# Recognizing the surface of an Imm8 family immunity protein

A surface that mixes acidic, neutral polar and aromatic groups poses a problem of compensation. Each polar group that a binder covers gives up water and needs a new partner, while each ring offers a face to pack against. This site, on an Imm8 family immunity protein from the Telluria group, presents all of these across its strands and loops. The binder is a 72-residue miniprotein that meets it mainly with a β-sheet.

Target sequence: MKAELKSLDLSSSTAFEDYRPENALNFGIYVTATIGPLCETCGDLFQILVCSRIWFNHRTADGLLLDCRRFEFDGPYSYSTVVQKIKDFVADCEGGSWDELAKQLSIKTHWEFESYRM

Starting binder: QPIELIVEKEKDKVIVYKLNGSLEKILEMENPEIVVKETKDRFKVSLQQGDTLIDLIYNKKKGYYKVFRYLI

Backbone model:
Amino acid sequence: MKAELKSLDLSSSTAFEDYRPENALNFGIYVTATIGPLCETCGDLFQILVCSRIWFNHRTADGLLLDCRRFEFDGPYSYSTVVQKIKDFVADCEGGSWDELAKQLSIKTHWEFESYRM
Amino acid sequence: QPIELIVEKEKDKVIVYKLNGSLEKILEMENPEIVVKETKDRFKVSLQQGDTLIDLIYNKKKGYYKVFRYLI
């Protein structure tokens, strides 16, 4: 089973493709990804931290953050680079079931069901 | 059994309750900016005040919600 990135969205009213940080070298945002099985229209929600190295170092300077899952960038913010890096990560995941796939995706993202018990 | 979520806006704060047989307050934020995005199977309530972002994601079919709290 392969996964596919269906959409990327922000927590604000701004469309993700229109987002521009004030400082292209110091940015941090959370994006909500819809990721689901290839050839299906539905998916689960995954929260993704997209940030520059400088931004992340500032947020973790106090040593209070225990979760380091993120997509980190050294160069200036680029919407197309961010989207492509997320797509490439999703394309590299493969599993025997959706739950196995979602657990692989959770290496760098926060799956909506990662604390869910059945 | 599905869980209902109730978003209440008071004068100077927003409160989110969970209703599953009884009413339970699960989060509140003073004077947040609020964005709600809804799809067929989910809604996401985003609350932002200063550097704090709270995303509540509710799955309507499973009756399950997840709260994400971020420092931005």

All structures and effects described here are computed, from predicted models assessed at the interface, and none is measured. Each mutant is built on the best design so far and compared with it. Mutations are always in the binder, and the residues they contact are the target's.

## The polar center and the acidic patches

The first mutant is Asp55→Thr, at a residue that hydrogen-bonds to target Ser11 and Gln47. Predicted binding is weaker. Threonine hardly reaches either partner, and binder Lys37 loses its hydrogen bonds to the target backbone. A small, branched alcohol seems a poor substitute for a carboxylate that links separate polar groups.

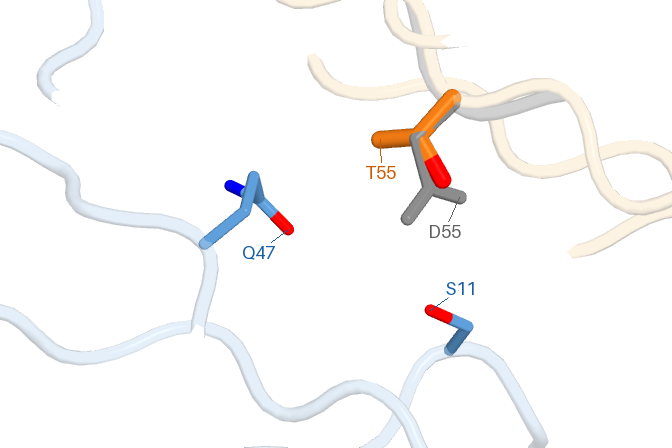
Asp55→Thr beside target Ser11 and Gln47, with the old side chain in gray, the new one in orange and target residues in blue. Throughout, dashed lines are the polar contacts of just the one model drawn; only those that persist from model to model count as bonds in the text.

Next comes Lys37→Glu + Arg42→Thr + Phe68→Tyr + Tyr70→Asp. Lys37 forms a salt bridge with target Asp9, and Arg42 does so with Asp44 and Glu112. Both rings lie against target Gln47. This mutant comes out far behind in the prediction, with no reliable bound arrangement. Removing positive charges and adding negative ones at an acidic surface probably causes repulsion, though no single mutation can be blamed.

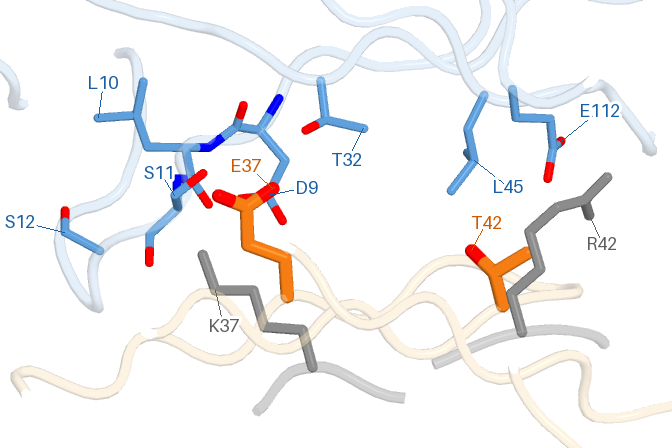
Arg42→Thr and Lys37→Glu, overlaid on the earlier design's pose, near target Asp9, Leu45 and Glu112.

In Val35→Tyr + Asn59→Val + Tyr64→Phe + Phe68→Met, the original valine rests on target Ser11 and Ser12. Binder Asn59 and Tyr64 touch Phe113, and Phe68 touches Gln47 and His110. Predicted affinity is much lower, and the complex cannot be modelled with confidence. A tyrosine might crowd the serine loop, but no contacts are available to test that idea.

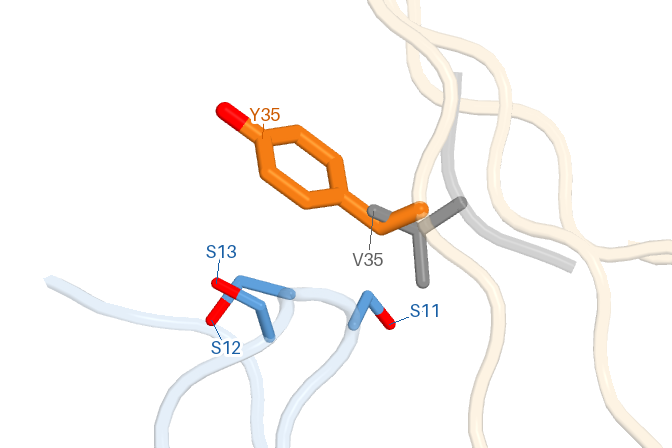
Val35→Tyr beside target Ser11, Ser12 and Ser13.

Arg42→Lys alters a side chain that, besides its salt bridges, hydrogen-bonds to the backbone of target Gly43 and lies along Leu45. The substitution is expected to hurt badly, leaving no dependable pose. Positive charge alone is apparently insufficient. Arginine's flat guanidinium group can donate hydrogen bonds over a wide arc, which the compact ammonium group of lysine cannot reproduce.

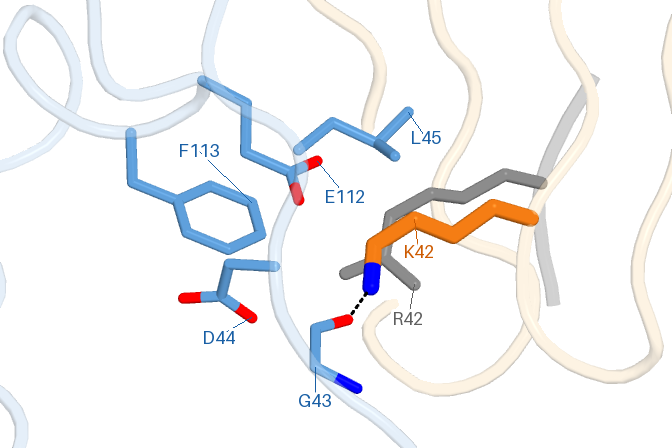
Arg42→Lys among target Gly43, Asp44, Leu45 and Glu112.

## The edge strand and its neighbors

Tyr64→Phe + Lys66→His + Tyr70→Phe + Ile72→Leu runs along the binder's last strand. Tyr64 contacts target Phe113 and Tyr116, Lys66 hydrogen-bonds to Ser115, Tyr70 contacts Tyr30 and hydrogen-bonds to Gln47, and Ile72 meets Tyr30 and Arg59. The mutant falls behind in the prediction.

His66 trades the Ser115 bond for one to the Glu112 backbone and packs against the nearby target rings. Phe64 loses Tyr116, and binder Asn59 and Lys62 lose Phe113. Phe70 and Leu72 keep their packing partners, although Phe70 cannot hydrogen-bond. The rearrangement around Phe113 may be the main cost.

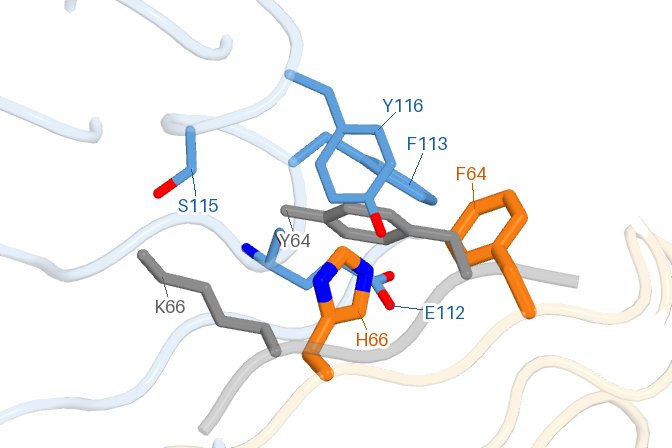
Lys66→His and Tyr64→Phe near target Glu112, Phe113, Ser115 and Tyr116.

The next mutant is Lys44→Arg + Ser46→Ile + Lys66→Leu + Leu71→Gln. Binder Lys44 hydrogen-bonds to target Thr32 and the Leu10 backbone, Ser46 touches Ser11, Lys66 bonds to Ser115, and Leu71 only grazes the target. Predicted affinity drops. Arg44 gains a salt bridge with Asp9 but gives up the backbone bond, Ile46 still touches Ser11, and Leu66 packs against Glu112 in place of bonding to Ser115. The new ion pair seems not to repay the lost hydrogen bonds.

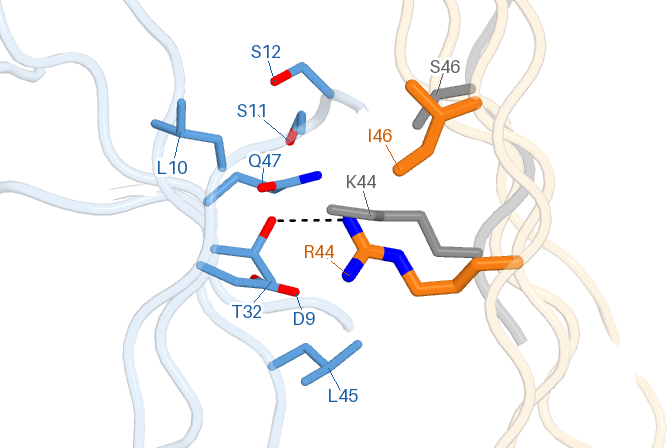
Lys44→Arg and Ser46→Ile near target Asp9, Leu10, Ser11 and Thr32.

## From Glu112 across to Gln47

Arg42→His + Leu53→Asn + Asp55→Glu + Tyr70→Leu changes the partner of target Asp44 and Glu112, the leucine resting on Ser11, the aspartate linking Ser11 and Gln47, and the ring on Tyr30 and Gln47. Binding is predicted to be weaker, though a pose survives. His42 packs against Leu45 and hydrogen-bonds to Glu112 without forming salt bridges, so a flat donor may fill part of arginine's role. Glu55 keeps the aspartate's hydrogen bonds, but Asn53 scarcely meets Ser11 and Leu70 loses Gln47.

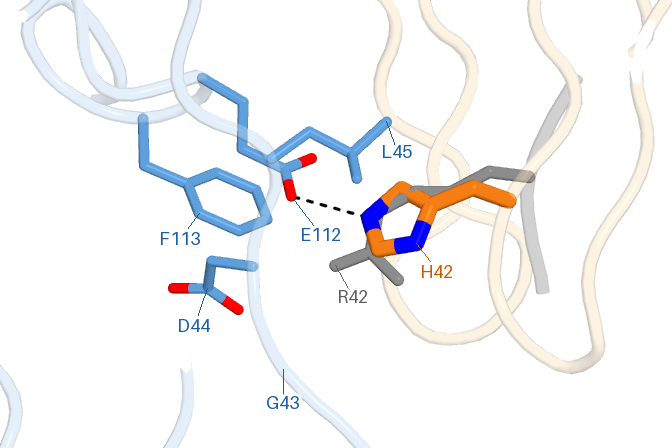
Arg42→His among target Gly43, Asp44, Leu45 and Glu112.

Arg42→Val + Asp55→Ser + Lys62→Tyr + Tyr64→Val again alters the partners of target Glu112 and Ser11, along with the lysine and tyrosine that cover Phe113 and Tyr116. Predicted binding is far weaker, and the binder finds no convincing position. Valine offers the carboxylates neither charge nor hydrogen bonds, which could be explanation enough, although the other mutations may contribute.

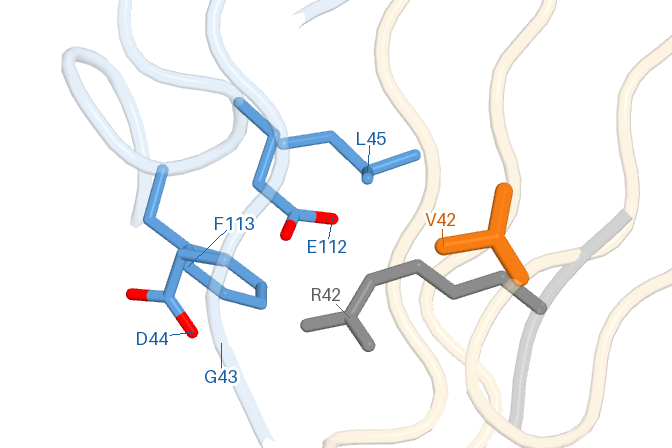
Arg42→Val, overlaid on the earlier design's pose, near target Asp44, Leu45 and Glu112.

Arg42→Glu reverses the charge that pairs with target Asp44 and Glu112. The mutant lands far behind in the prediction and has no trustworthy pose. A carboxylate placed among carboxylates would be expected to repel them while leaving them without a hydrogen-bond donor.

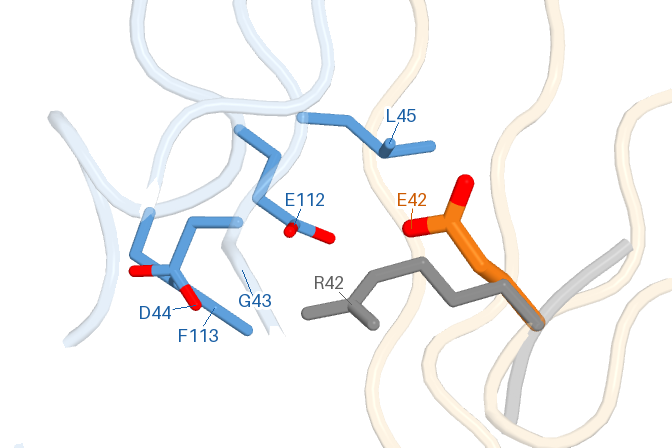
Arg42→Glu, overlaid on the earlier design's pose, near target Asp44, Leu45 and Glu112.

## The aromatic flanks

Tyr64→Phe + Phe68→Trp + Tyr70→Val + Leu71→Glu replaces the rings on target Phe113, His110 and Tyr30, plus a leucine that brushes Trp55 and Arg59. Predicted affinity is essentially unchanged, and the mutant is not adopted. Trp68 spreads over target Leu45, Phe46, Gln47 and Glu112, and the Glu71 backbone hydrogen-bonds to Arg59. However, Phe64 has no lasting contact, Val70 touches only Tyr30, and binder Asp55 loses Gln47. Gains and losses plausibly cancel.

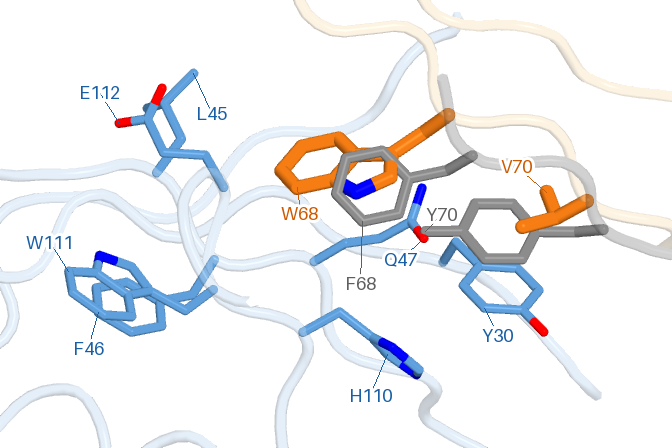
Phe68→Trp and Tyr70→Val near target Tyr30, Leu45, Gln47 and Glu112.

In Asp55→Ser + Asn59→Met + Lys62→Leu + Tyr64→Trp, the aspartate bonds to target Ser11 and Gln47, and the other original residues surround Phe113. The combination is expected to hurt severely, and no credible complex emerges. Loss of the central carboxylate or crowding around Phe113 could be responsible, but the two cannot be told apart.

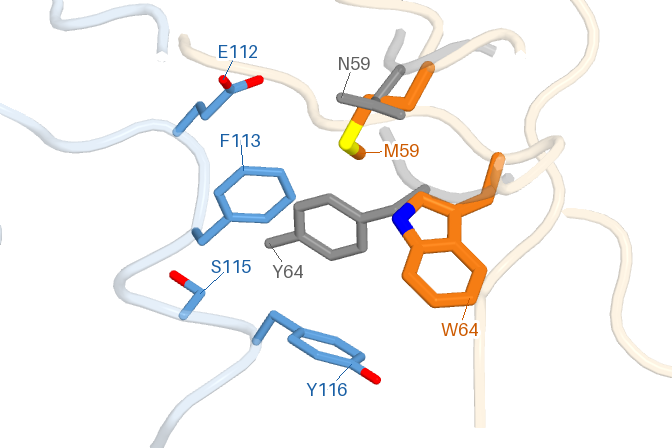
Tyr64→Trp and Asn59→Met near target Glu112, Phe113 and Tyr116.

Tyr70→Phe, now on its own, removes the hydroxyl from a residue that packs against target Tyr30 and Gln47 and hydrogen-bonds to the latter. Predicted binding is stronger, and this becomes the best design so far. Phe70 keeps both packing partners and adds His110, while binder Phe68 gains Glu112. The hydroxyl probably costs more in desolvation or fit than its bond returns. The earlier mutant containing Phe70 was thus likely held back by its other mutations.

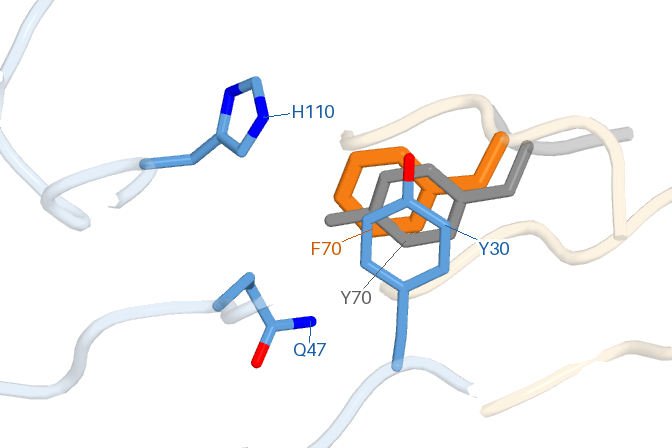
Tyr70→Phe among target Tyr30, Gln47 and His110.

Asp51→Glu + Ile57→Asn + Lys62→Ile + Phe70→Met follows. In the current model, Asp51 forms a salt bridge with target Arg59, Ile57 lies on Leu45 and Gln47, Lys62 touches Phe113, and Phe70 spans Tyr30, Gln47 and His110. Predicted affinity is lower. Ile62 adds Tyr116, but Glu51 loses the salt bridge, Asn57 retains only Leu45, and Met70 only Tyr30. Binder Lys37 also separates from Asp9. These scattered losses appear to outweigh the local gain.

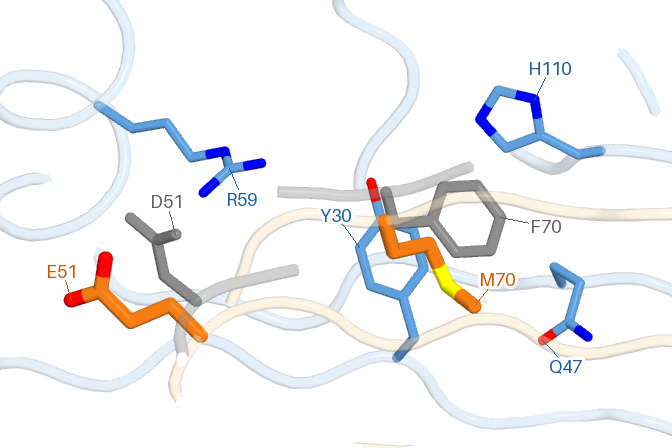
Phe70→Met and Asp51→Glu near target Tyr30, Gln47, Arg59 and His110.

## Charged contacts and the periphery

Lys37→His + Arg42→Lys + Ile57→Thr + Tyr64→Asn changes the partners of target Asp9, Glu112, Leu45 and Phe113, respectively. It comes out well behind in the prediction, without a settled pose. Lysine at position 42 had that effect by itself, so little can be learned about the accompanying mutations.

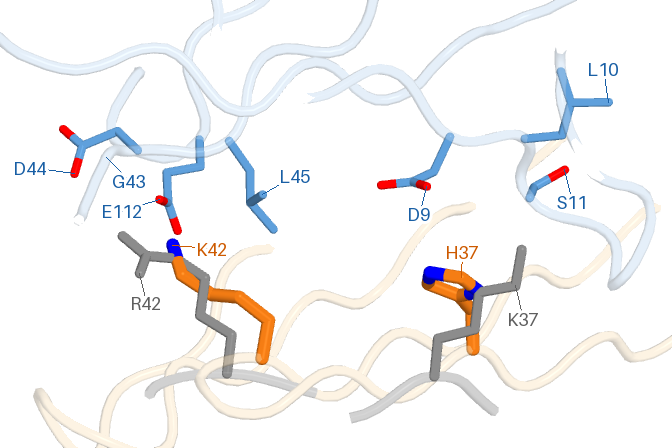
Arg42→Lys and Lys37→His near target Asp9, Asp44, Leu45 and Glu112.

In Glu10→Lys + Lys13→Arg + Lys62→Ile + Leu71→Ile, binder Glu10 and Lys13 have no persistent target contact, Lys62 touches Phe113, and Leu71 skims the surface. The set is expected to help, and it is carried forward. Ile62 packs against both Phe113 and Tyr116, while the other new residues add no contacts. A branched hydrocarbon should suit these rings, and added positive charge may complement the acidic site, but neither effect is isolated.

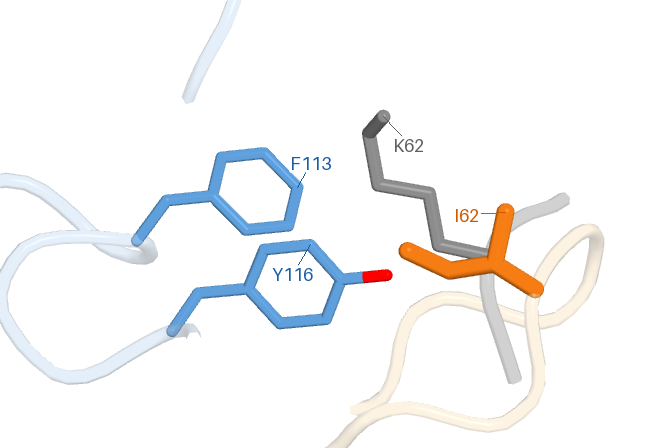
Lys62→Ile beside target Phe113 and Tyr116.

The next mutant is Lys37→Arg + Leu53→Val + Phe70→Tyr + Ile71→Met. Lys37 pairs with target Asp9 and bonds to the backbone of Leu10 and Ser12, Leu53 rests on Ser11, Phe70 spans Tyr30, Gln47 and His110, and Ile71 makes only glancing contact. Predicted binding weakens. Arg37 preserves the lysine's interactions, but Val53 barely reaches Ser11. Tyr70 hydrogen-bonds to Ser11 and leaves Gln47 and His110. Despite new polar contacts elsewhere, poorer packing is the likely cost, consistent with the earlier preference for Phe70.

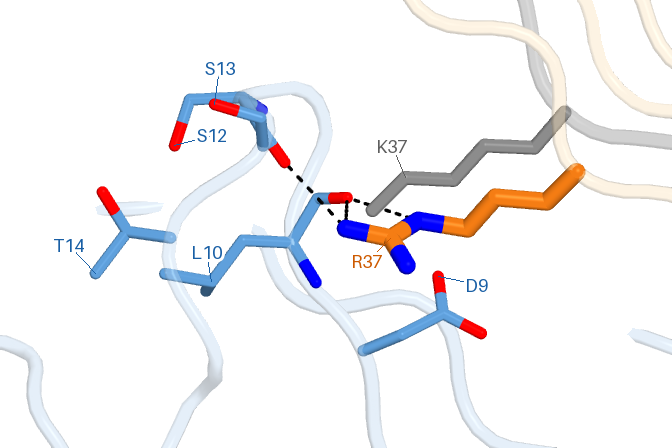
Lys37→Arg near target Asp9, Leu10 and Ser12.

Glu4→Lys + Phe43→Ile + Gln48→Lys + Tyr58→Phe involves only binder residues with no steady hold on the target. This mutant comes out ahead in the prediction and becomes the best design so far. The new residues make no steady contact either, so contacts do not explain the gain. Long-range electrostatics or altered packing within the binder could contribute.

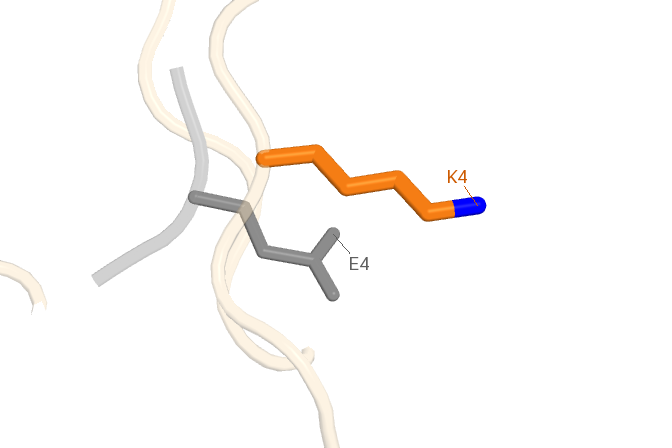
Glu4→Lys, with no target residue close enough to be drawn.

Phe70→Leu exchanges the ring lying on target Tyr30, Gln47 and His110 for an aliphatic side chain. Predicted affinity is lower, and the phenylalanine stays. Leu70 reaches only Tyr30, and binder Phe68 loses Glu112. Hydrophobicity alone seems insufficient here: like valine and methionine, leucine fails to cover the surface that the ring spans.

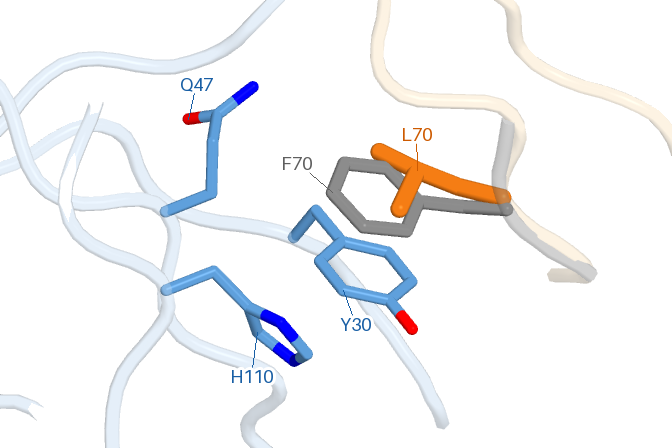
Phe70→Leu among target Tyr30, Gln47 and His110.

## The interface as a whole

The best design overall carries Glu4→Lys + Glu10→Lys + Lys13→Arg + Phe43→Ile + Gln48→Lys + Tyr58→Phe + Lys62→Ile + Tyr70→Phe + Leu71→Ile. Its predicted binding is far stronger than that of the starting design, and its interface is modelled with confidence.

Final binder: QPIKLIVEKKKDRVIVYKLNGSLEKILEMENPEIVVKETKDRIKVSLKQGDTLIDLIFNKKIGYYKVFRFII

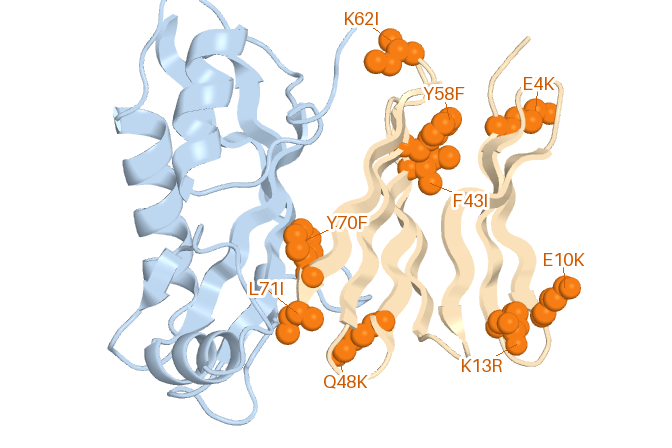
The final complex, with the target in pale blue, the binder in pale orange and side chains that differ from the start as orange spheres.

The predictions favor a polar center flanked by close packing. The clearest requirements, each supported by a single mutation, are binder Arg42 against target Asp44 and Glu112, Asp55 between Ser11 and Gln47, and Phe70 across Tyr30, Gln47 and His110.

With less direct evidence, they favor a positive residue at binder position 37 for target Asp9, and lysines at 44 and 66 as hydrogen-bond donors. Binder Leu53, Ile57 and an aromatic residue at 68 supply packing across the sheet, while Ile62 and Tyr64 cover target Phe113 and Tyr116. Extra positive charge away from the interface accompanies predicted gains but is never tested alone.

The changes to avoid, by these predictions, are replacing Arg42 even with lysine, setting acids against the target's carboxylates, shortening the reach of position 55, and giving position 70 a hydroxyl or taking away its ring.